Student: How can a nanobody grip a site made of loops, where greasy side chains sit among rings that can also form hydrogen bonds? The target is an EfeO-type cupredoxin-like domain-containing protein from Streptomycetaceae.

Target sequence: MRNFVRTALAVATVALFATATGGCSGGGGGTAPTTSRPPTHAGSPSASGPSATPPAAGRITIKDYAFKPAALVVRPGAAVTVVNQDSVTHNVTATGGRVFATGSIKPGARATFTAPAKPGAYPYFCSIHPYMKAVLTVRP

Starting nanobody: EVQLVESGGGLVQPGRSLTLSCAASGFTISSRAMGWYRQAPGKQRELVAAIEGGHTHYADSVKGRFTISRDNAKNSIYLQMNSLRPEDTALYYCAAYDDDANEDYWGQGTQVTVSS

The two are predicted to dock like this:
């Protein structure tokens, strides 16, 4: 028995103001002392370093009856946008307890849900096409 | 009222074939998502085969042996089951998704028993 629950309430998204001042001014190759302390944030590449902070926003693309990526990692409470690029309706429905669900996402449409607050792995699927499965991982 | 009624189950020997039918009433199947599921005693219900428009999907355990089809004139879907094995023994359910009502519907099931 599968019940579709319309529990996706859009949480008001706080606008993020990004002030990017792209200066392309090249300082000539001076031997001027650089500020020799780069930020101590040694950003791991997007690789799986344990010190890397997961993103506060996530994106799932539905194409060819599949969720991409099949394993997405986000911070607790992240806004996750689901984009349906198929010509049929899909959804994102958490397996087990009803921690998140988008409801129907028509062809070409998108929906947003909020990632759970509790860290952990959250399997999800399309309830219309239950063979479409993936995992959302929530880490601080 | 939407109804899905399965038929065609029975007792068969290993290696034989059965065709299951699912007739829909109160609901036009058209190109909508529909499927066959099965549940063996003590196991979870699992998807066997699905159809939506021209797209089909099969569980790995039945690929090459089972074929799902749709006949819109009869408002029905079918499951042709060939080369049946004892592990195919289960209660087989038809299911449909009504995108307009955002609801899924289930039949009561038809028993398939594969035994010598």
């Amino acid at each position: 028995m599968r019940n579709f629950v319309r529990t996706a309430l859009a949480v008001a998204t706080v606008a993020l103001f990004a002030t990017a001042t792209g200066g392309c001014s090249g300082g000539g190759g001076g031997t001027a002392p650089t500020t020799s302390r780069p930020p101590t944030h040694a950003g791991s590449p997007s690789a799986s370093g344990p010190s890397a902070t997961p993103p506060a926003a996530g994106r799932i693309t539905i194409k060819d009856y599949a969720f991409k990526p099949a394993a997405l990692v986000v911070r607790p409470g992240a806004a996750v946008t689901v984009v349906n690029q198929d010509s049929v309706t899909h959804n994102v429905t958490a397996t087990g307890g009803r921690v998140f669900a988008t409801g129907s996402i028509k062809p070409g449409a998108r929906a947003t849900f909020t990632a759970p607050a509790k860290p952990g792995a959250y399997p999800y699927f399309c309830s219309i096409h239950p063979y479409m499965k993936a995992v959302l991982t929530v880490r601080p | 009222e939407v109804q899905l009624v399965e038929s065609g189950g029975g007792l068969v020997q290993p290696g034989r074939s059965l065709t299951l039918s699912c007739a829909a009433s109160g609901f036009t199947i058209s190109s909508r998502a529909m499927g066959w599921y099965r549940q063996a005693p003590g196991k979870q219900r699992e998807l066997v085969a699905a159809i939506e428009g021209g797209h089909t999907h099969y569980a790995d355990s039945v690929k090459g042996r089972f074929t799902i089809s749709r006949d819109n004139a009869k408002n029905s879907i079918y499951l042709q089951m060939n080369s049946l094995r004892p592990e195919d023994t289960a209660l087989y359910y038809c299911a449909a998704y009504d995108d307009d009502a955002n609801e899924d519907y289930w039949g009561q099931g038809t028993q398939v028993t594969v035994s010598s």

Tutor: It has to suit both the shape and the polarity of those loops. The structures and binding outcomes here are all computed, so experiments might tell a different story. Each trial is compared with the baseline, the best design so far. Substitutions are always in the binder, and numbering runs sequentially along each chain, not by an antibody scheme.

Student: Does E52D, in CDR2, outperform the starting design?

Tutor: Yes, it is predicted to bind better and becomes the baseline. Glu52 hydrogen-bonds to target Tyr65 and His129. The shorter Asp52 gives up the Tyr65 bond but keeps the other, and still rests against target Val88 and His129. The pose shifts, and the contacts alone don't explain the gain.

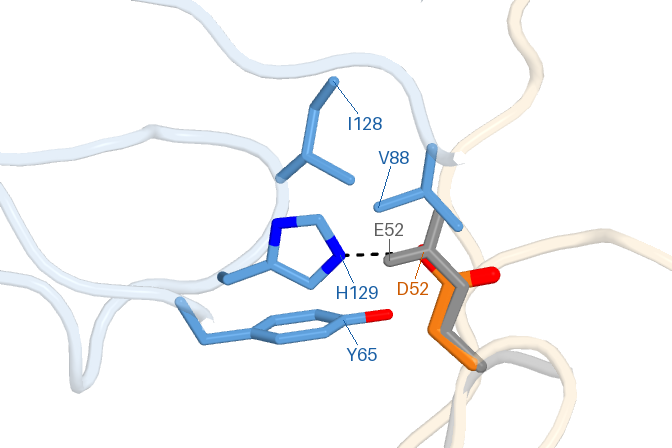
E52D beside target Tyr65, Val88 and His129, with the old side chain gray, the new one orange and target residues blue. The close-ups each come from a single predicted structure, whose polar contacts are dashed; only those that persist from model to model count as bonds in the text.

Student: Suppose I say N102S, in CDR3, impairs recognition. True?

Tutor: Not true; predicted recognition stays steady, and the baseline stands. Neither Asn102 nor Ser102 holds a lasting contact in this setting. Binder Asp99 gains a hydrogen bond to target Thr89, without evident benefit.

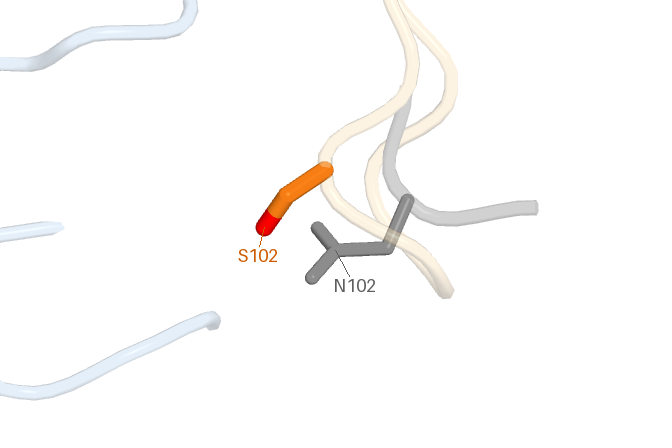
N102S, with no target residue near enough to draw.

Student: Would H55I, in CDR2, leave binding unaffected?

Tutor: No, predicted binding drops sharply. His55 lies against target Tyr65, whereas the isoleucine variant cannot be placed reliably, so there are no new contacts to interpret.

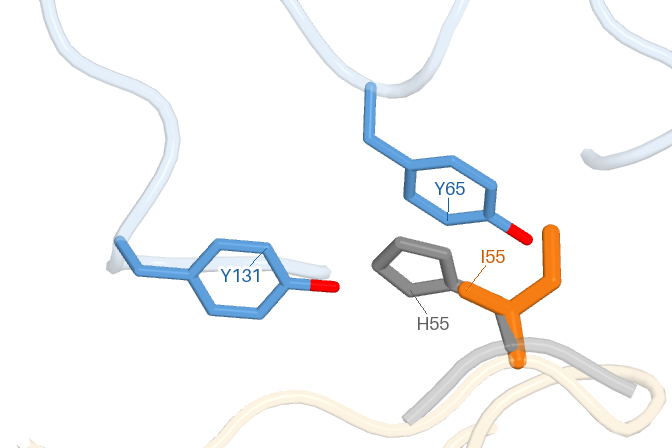
H55I with target Tyr65 and Tyr131.

Student: I need a binder at least as good as the baseline. Does D52I with H55M clear that bar?

Tutor: No, it is predicted to fall far short. The substitutions remove both the carboxylate that bonds to target His129 and the ring that meets target Tyr65. No dependable pose emerges, and the blame can't be divided.

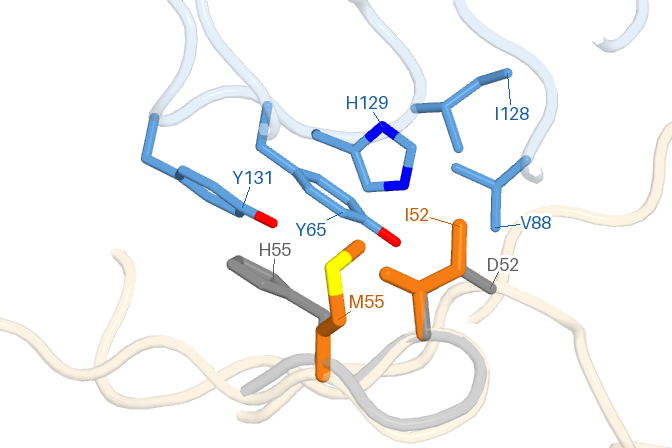
D52I and H55M with target Tyr65, His129 and Tyr131.

Student: In what direction, if any, would D104H in CDR3 move binding?

Tutor: Sharply upward in the prediction, so His104 joins Asp52 in the baseline. Asp104 only grazes target Arg6 and Ser127. His104 also brushes target Thr7, Ile128 and Pro130. As the pose shifts, binder Tyr97 gains a hydrogen bond to target Ser127, while Asp52 leaves target Val88. A largely neutral ring may suit this partly nonpolar patch better than a charge.

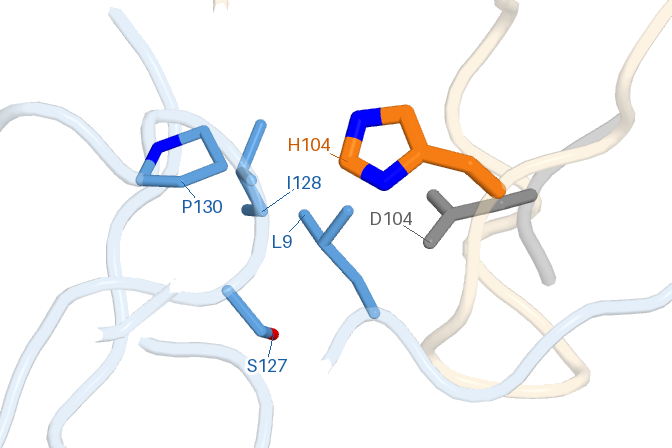
D104H with target Ser127, Ile128 and Pro130.

Student: Does D52L with the CDR3 substitution Y105W outperform that baseline?

Tutor: No, it is predicted to underperform badly. Leucine cannot reproduce the Asp52 bond to target His129, and tryptophan enlarges a ring that sits against target Phe4. Either could matter, and there is no trustworthy pose to consult.

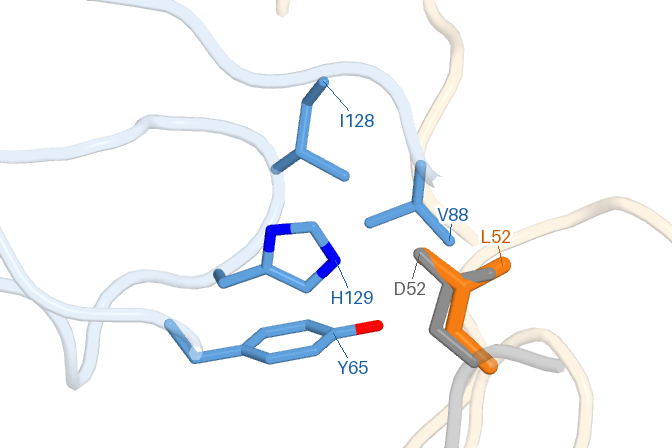
D52L with target Tyr65, Val88 and His129.

Student: D52N would impair recognition. True?

Tutor: True, modelled recognition is impaired. Asn52 keeps the hydrogen bond to target His129 and adds a backbone-mediated one with target Tyr65, but no longer nestles against His129. Since the amide is about the size of the acid, the negative charge may be what helps.

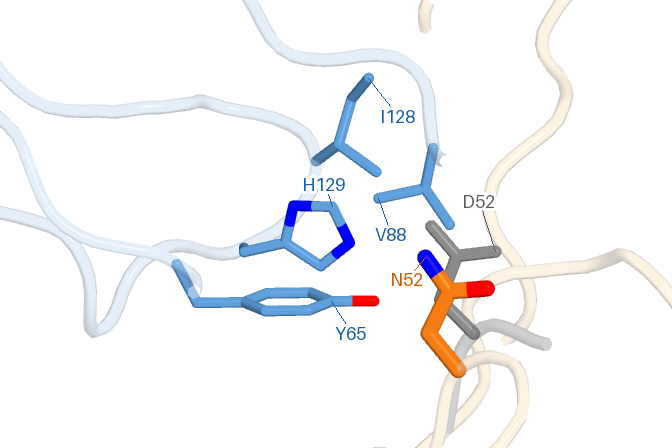
D52N with target Tyr65, Val88 and His129.

Student: Is it true that A33H in CDR1, with H57I in CDR2, leaves binding unaffected?

Tutor: No, computed binding falls steeply. Ala33 skims target Ile128 and His129, while His33 presses on His129 and Tyr131. Ile57 keeps the contact His57 has with target Tyr131 and adds Tyr65. But the pose shifts, and binder His55 and Tyr97 lose their hydrogen bonds to target Tyr131 and Ser127. The added packing may come at the expense of that polar fit.

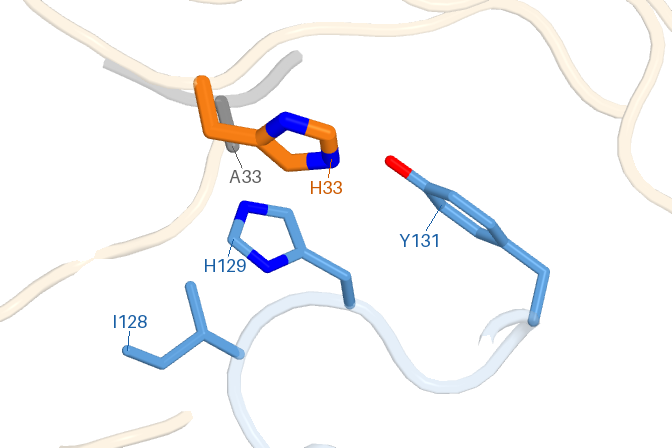
A33H with target Ile128, His129 and Tyr131.

Student: Is H55G with N102Q at least as good as the baseline?

Tutor: No, it falls short in the prediction. Gly55 loses the histidine's packing against target Tyr65 and its bond to target Tyr131. Position 102 merely trades a glancing contact with target Ser104 for others around target Ala10. I suspect the missing ring, though this pair doesn't isolate it.

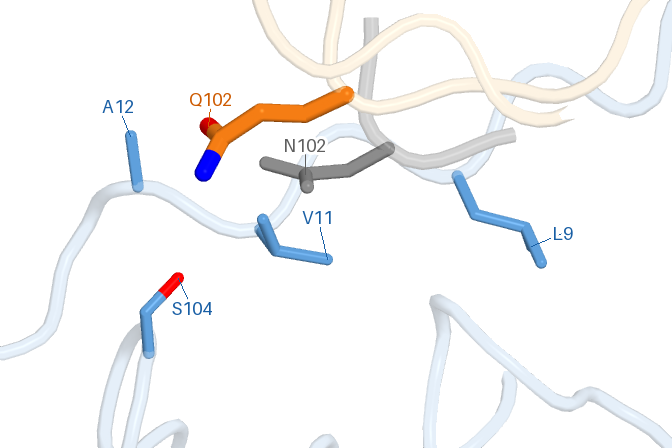
N102Q with target Leu9, Ala12 and Ser104.

Student: Which way, if any, would D52E with H104Y move binding?

Tutor: Upward, by prediction, and both enter the baseline. Glu52 keeps the bond to target His129 and again reaches target Tyr65 and Val88. Where His104 makes only light contacts, Tyr104 lies against target Ile128 and hydrogen-bonds to its backbone, although binder Tyr97 loses target Ser127. Since aspartate beats glutamate in the first trial, tyrosine is the likelier contributor, but the substitutions come together here.

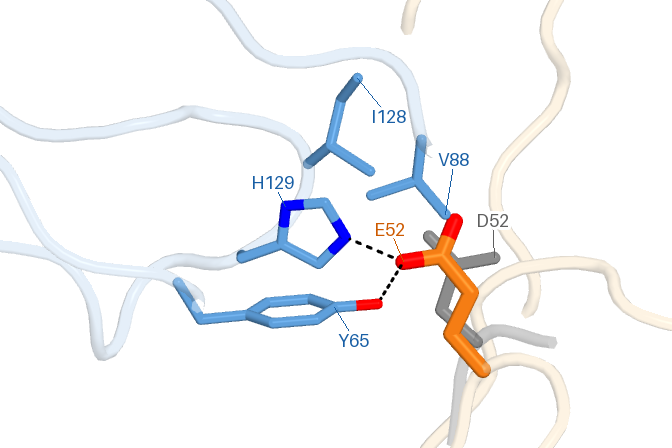
D52E with target Tyr65, Val88 and His129.

Student: Does H55I, made on this baseline, outperform it?

Tutor: No, it is expected to underperform. Ile55 still meets target Tyr65 in a shifted pose, but cannot supply the histidine's hydrogen bond to target Tyr131. Packing alone seems insufficient here.

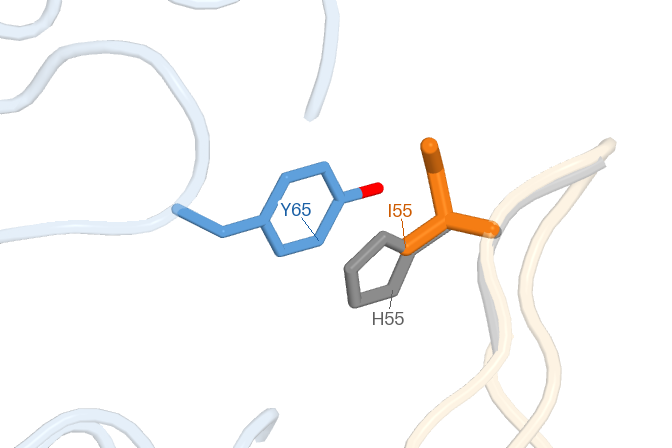
H55I with target Tyr65.

Student: N102Q alone would impair recognition. True?

Tutor: Not true; modelled recognition holds steady, and the baseline keeps Asn102. Glutamine turns a faint contact with target Ser104 into a hydrogen bond. Such a bond may gain little if it only replaces one to water.

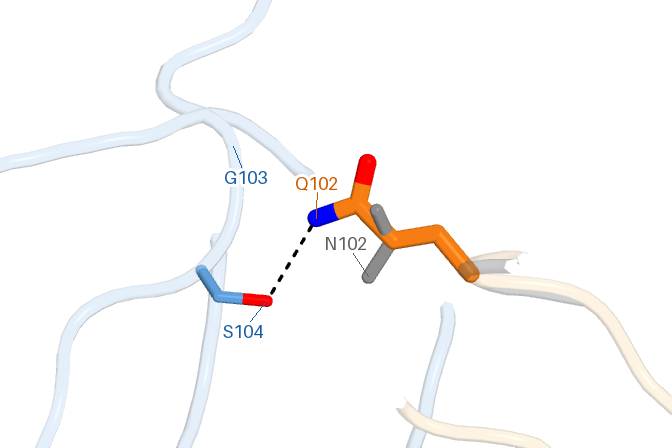
N102Q with target Gly103 and Ser104.

Student: Would binding be unaffected by E52L?

Tutor: No, it is predicted to drop greatly. Leu52 loses the hydrogen bonds to target Tyr65 and His129 and only skims Ile128 and His129. Binder Tyr97 and Tyr104 gain contacts in the shifted pose, but these don't compensate. This single substitution suggests that position 52 needs its polar end.

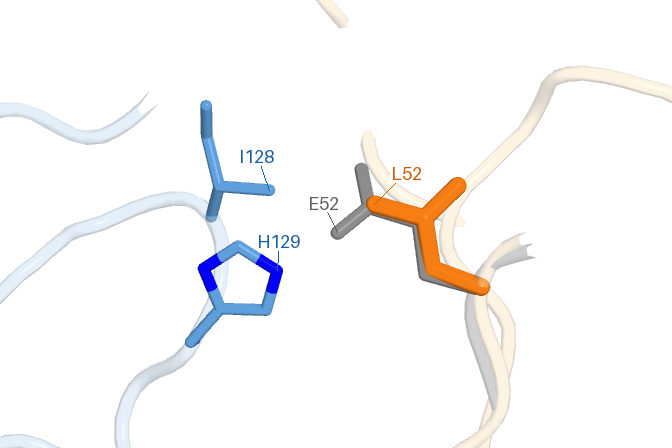
E52L with target Ile128 and His129.

Student: If the baseline is my bar, does Y104I clear it?

Tutor: No, its predicted binding falls far below. Ile104 settles against target Pro130 instead of Ile128, with no hydroxyl for the backbone bond. The pose shifts, and binder Glu52 and His55 lose their bonds to target Tyr65 and Tyr131. A change in CDR3 thus appears to unsettle CDR2.

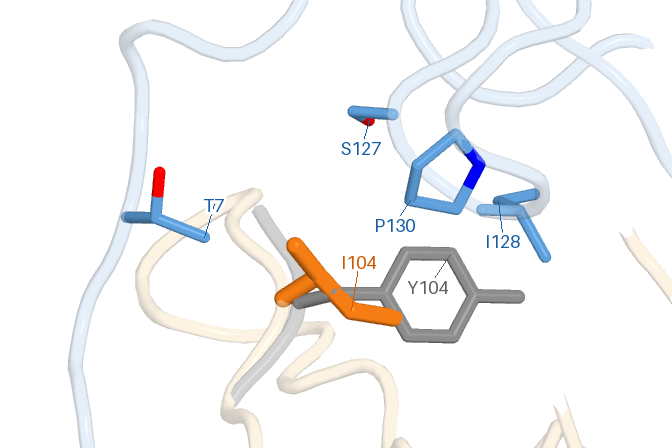
Y104I with target Ser127, Ile128 and Pro130.

Student: In what direction, if any, would A33S with Y97N in CDR3 move binding?

Tutor: Downward, as modelled. Ser33, like alanine, just brushes target Ile128 and His129. Asn97 keeps the tyrosine's contact with target Ile128 and even bonds to its backbone, but the binder adopts a different pose. These local contacts don't explain the loss.

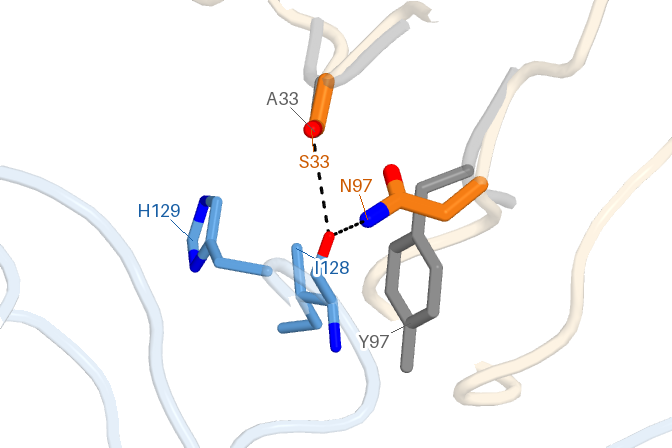
Y97N and A33S with target Ile128 and His129.

Student: Does Y104M outperform the baseline?

Tutor: No, it is predicted to do far worse. The pose changes, and Met104 only grazes target Ser127, losing both the packing and the backbone bond at target Ile128. A flexible nonpolar chain seems a poor stand-in for a ring with a polar group.

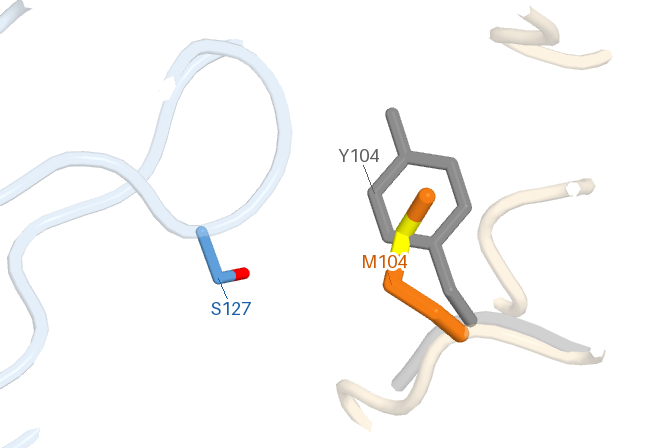
Y104M with target Ser127.

Student: E52R with D100Q, in CDR3, would impair recognition. True?

Tutor: True, severely so in the prediction, with no reliable pose. Arginine puts a long, positive side chain where glutamate bonds to target Tyr65 and His129. Asp100 hardly reaches target Met1, so the charge reversal is the likelier cause, though it isn't isolated.

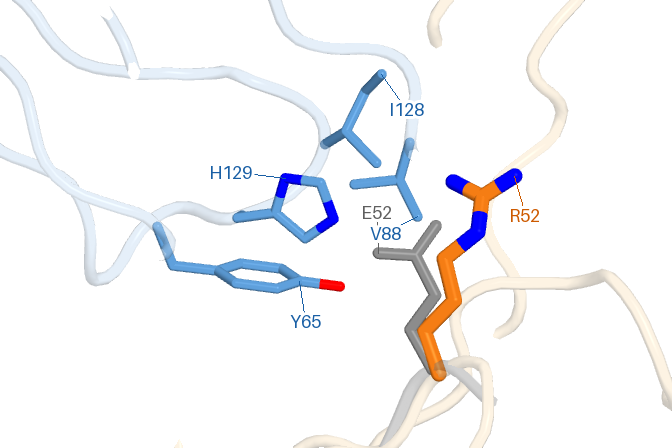
E52R with target Tyr65, Val88 and His129.

Student: Is it true that E52D with Y97R leaves binding unaffected?

Tutor: No, computed binding drops. Asp52 retains target His129 and has a backbone-mediated bond with target Tyr65, but loses Val88. Arg97 stays against target Ile128 and adds bonds to target Ser127. The pose shifts, and the contacts don't reveal which substitution is responsible.

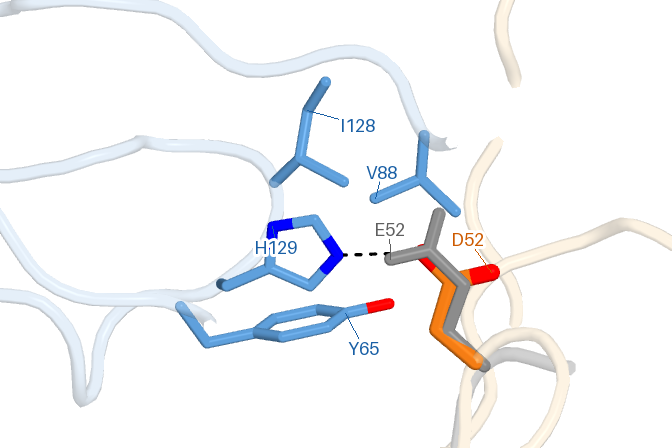
E52D with target Tyr65, Val88 and His129.

Student: Which design comes out best overall?

Tutor: The one with Glu52 and Tyr104: EVQLVESGGGLVQPGRSLTLSCAASGFTISSRAMGWYRQAPGKQRELVAAIEGGHTHYADSVKGRFTISRDNAKNSIYLQMNSLRPEDTALYYCAAYDDDANEYYWGQGTQVTVSS

Position 52 is back to its starting residue, so the only net substitution is D104Y. This design is predicted to bind far better than the start, and its interface is modelled with confidence.

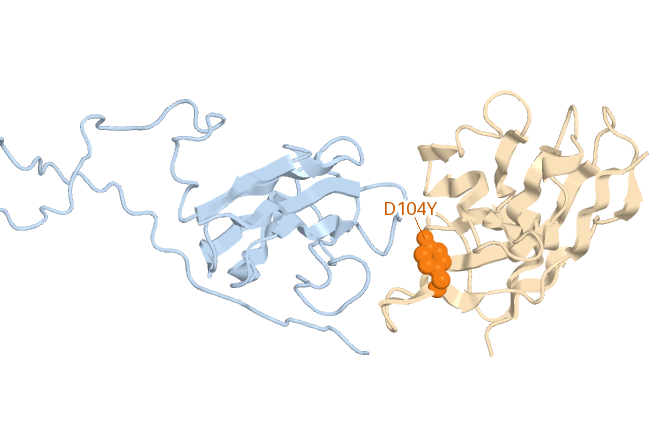
The whole final complex, with the target pale blue, the binder pale orange and the D104Y side chain as orange spheres.

Student: So what does this target want from a binder?

Tutor: The predictions favor an acid at binder position 52, bonded to target His129. Glutamate and aspartate can each serve, depending on the surrounding design. They favor histidine at 55, spanning target Tyr65 and Tyr131, and a ring that can hydrogen-bond at 104, especially tyrosine against target Ile128. Around these, binder Leu47, Ala50 and His57 cover target Tyr131, while binder Tyr97 flanks target Ile128.

They disfavor nonpolar side chains at 52, and probably positive ones, as well as aliphatic replacements at 55 or 104. Keeping binder Ala33, His57 and Tyr97 looks prudent, though that evidence comes only from paired substitutions. Position 102 tolerates serine or glutamine, and an extra hydrogen bond there brings no predicted gain.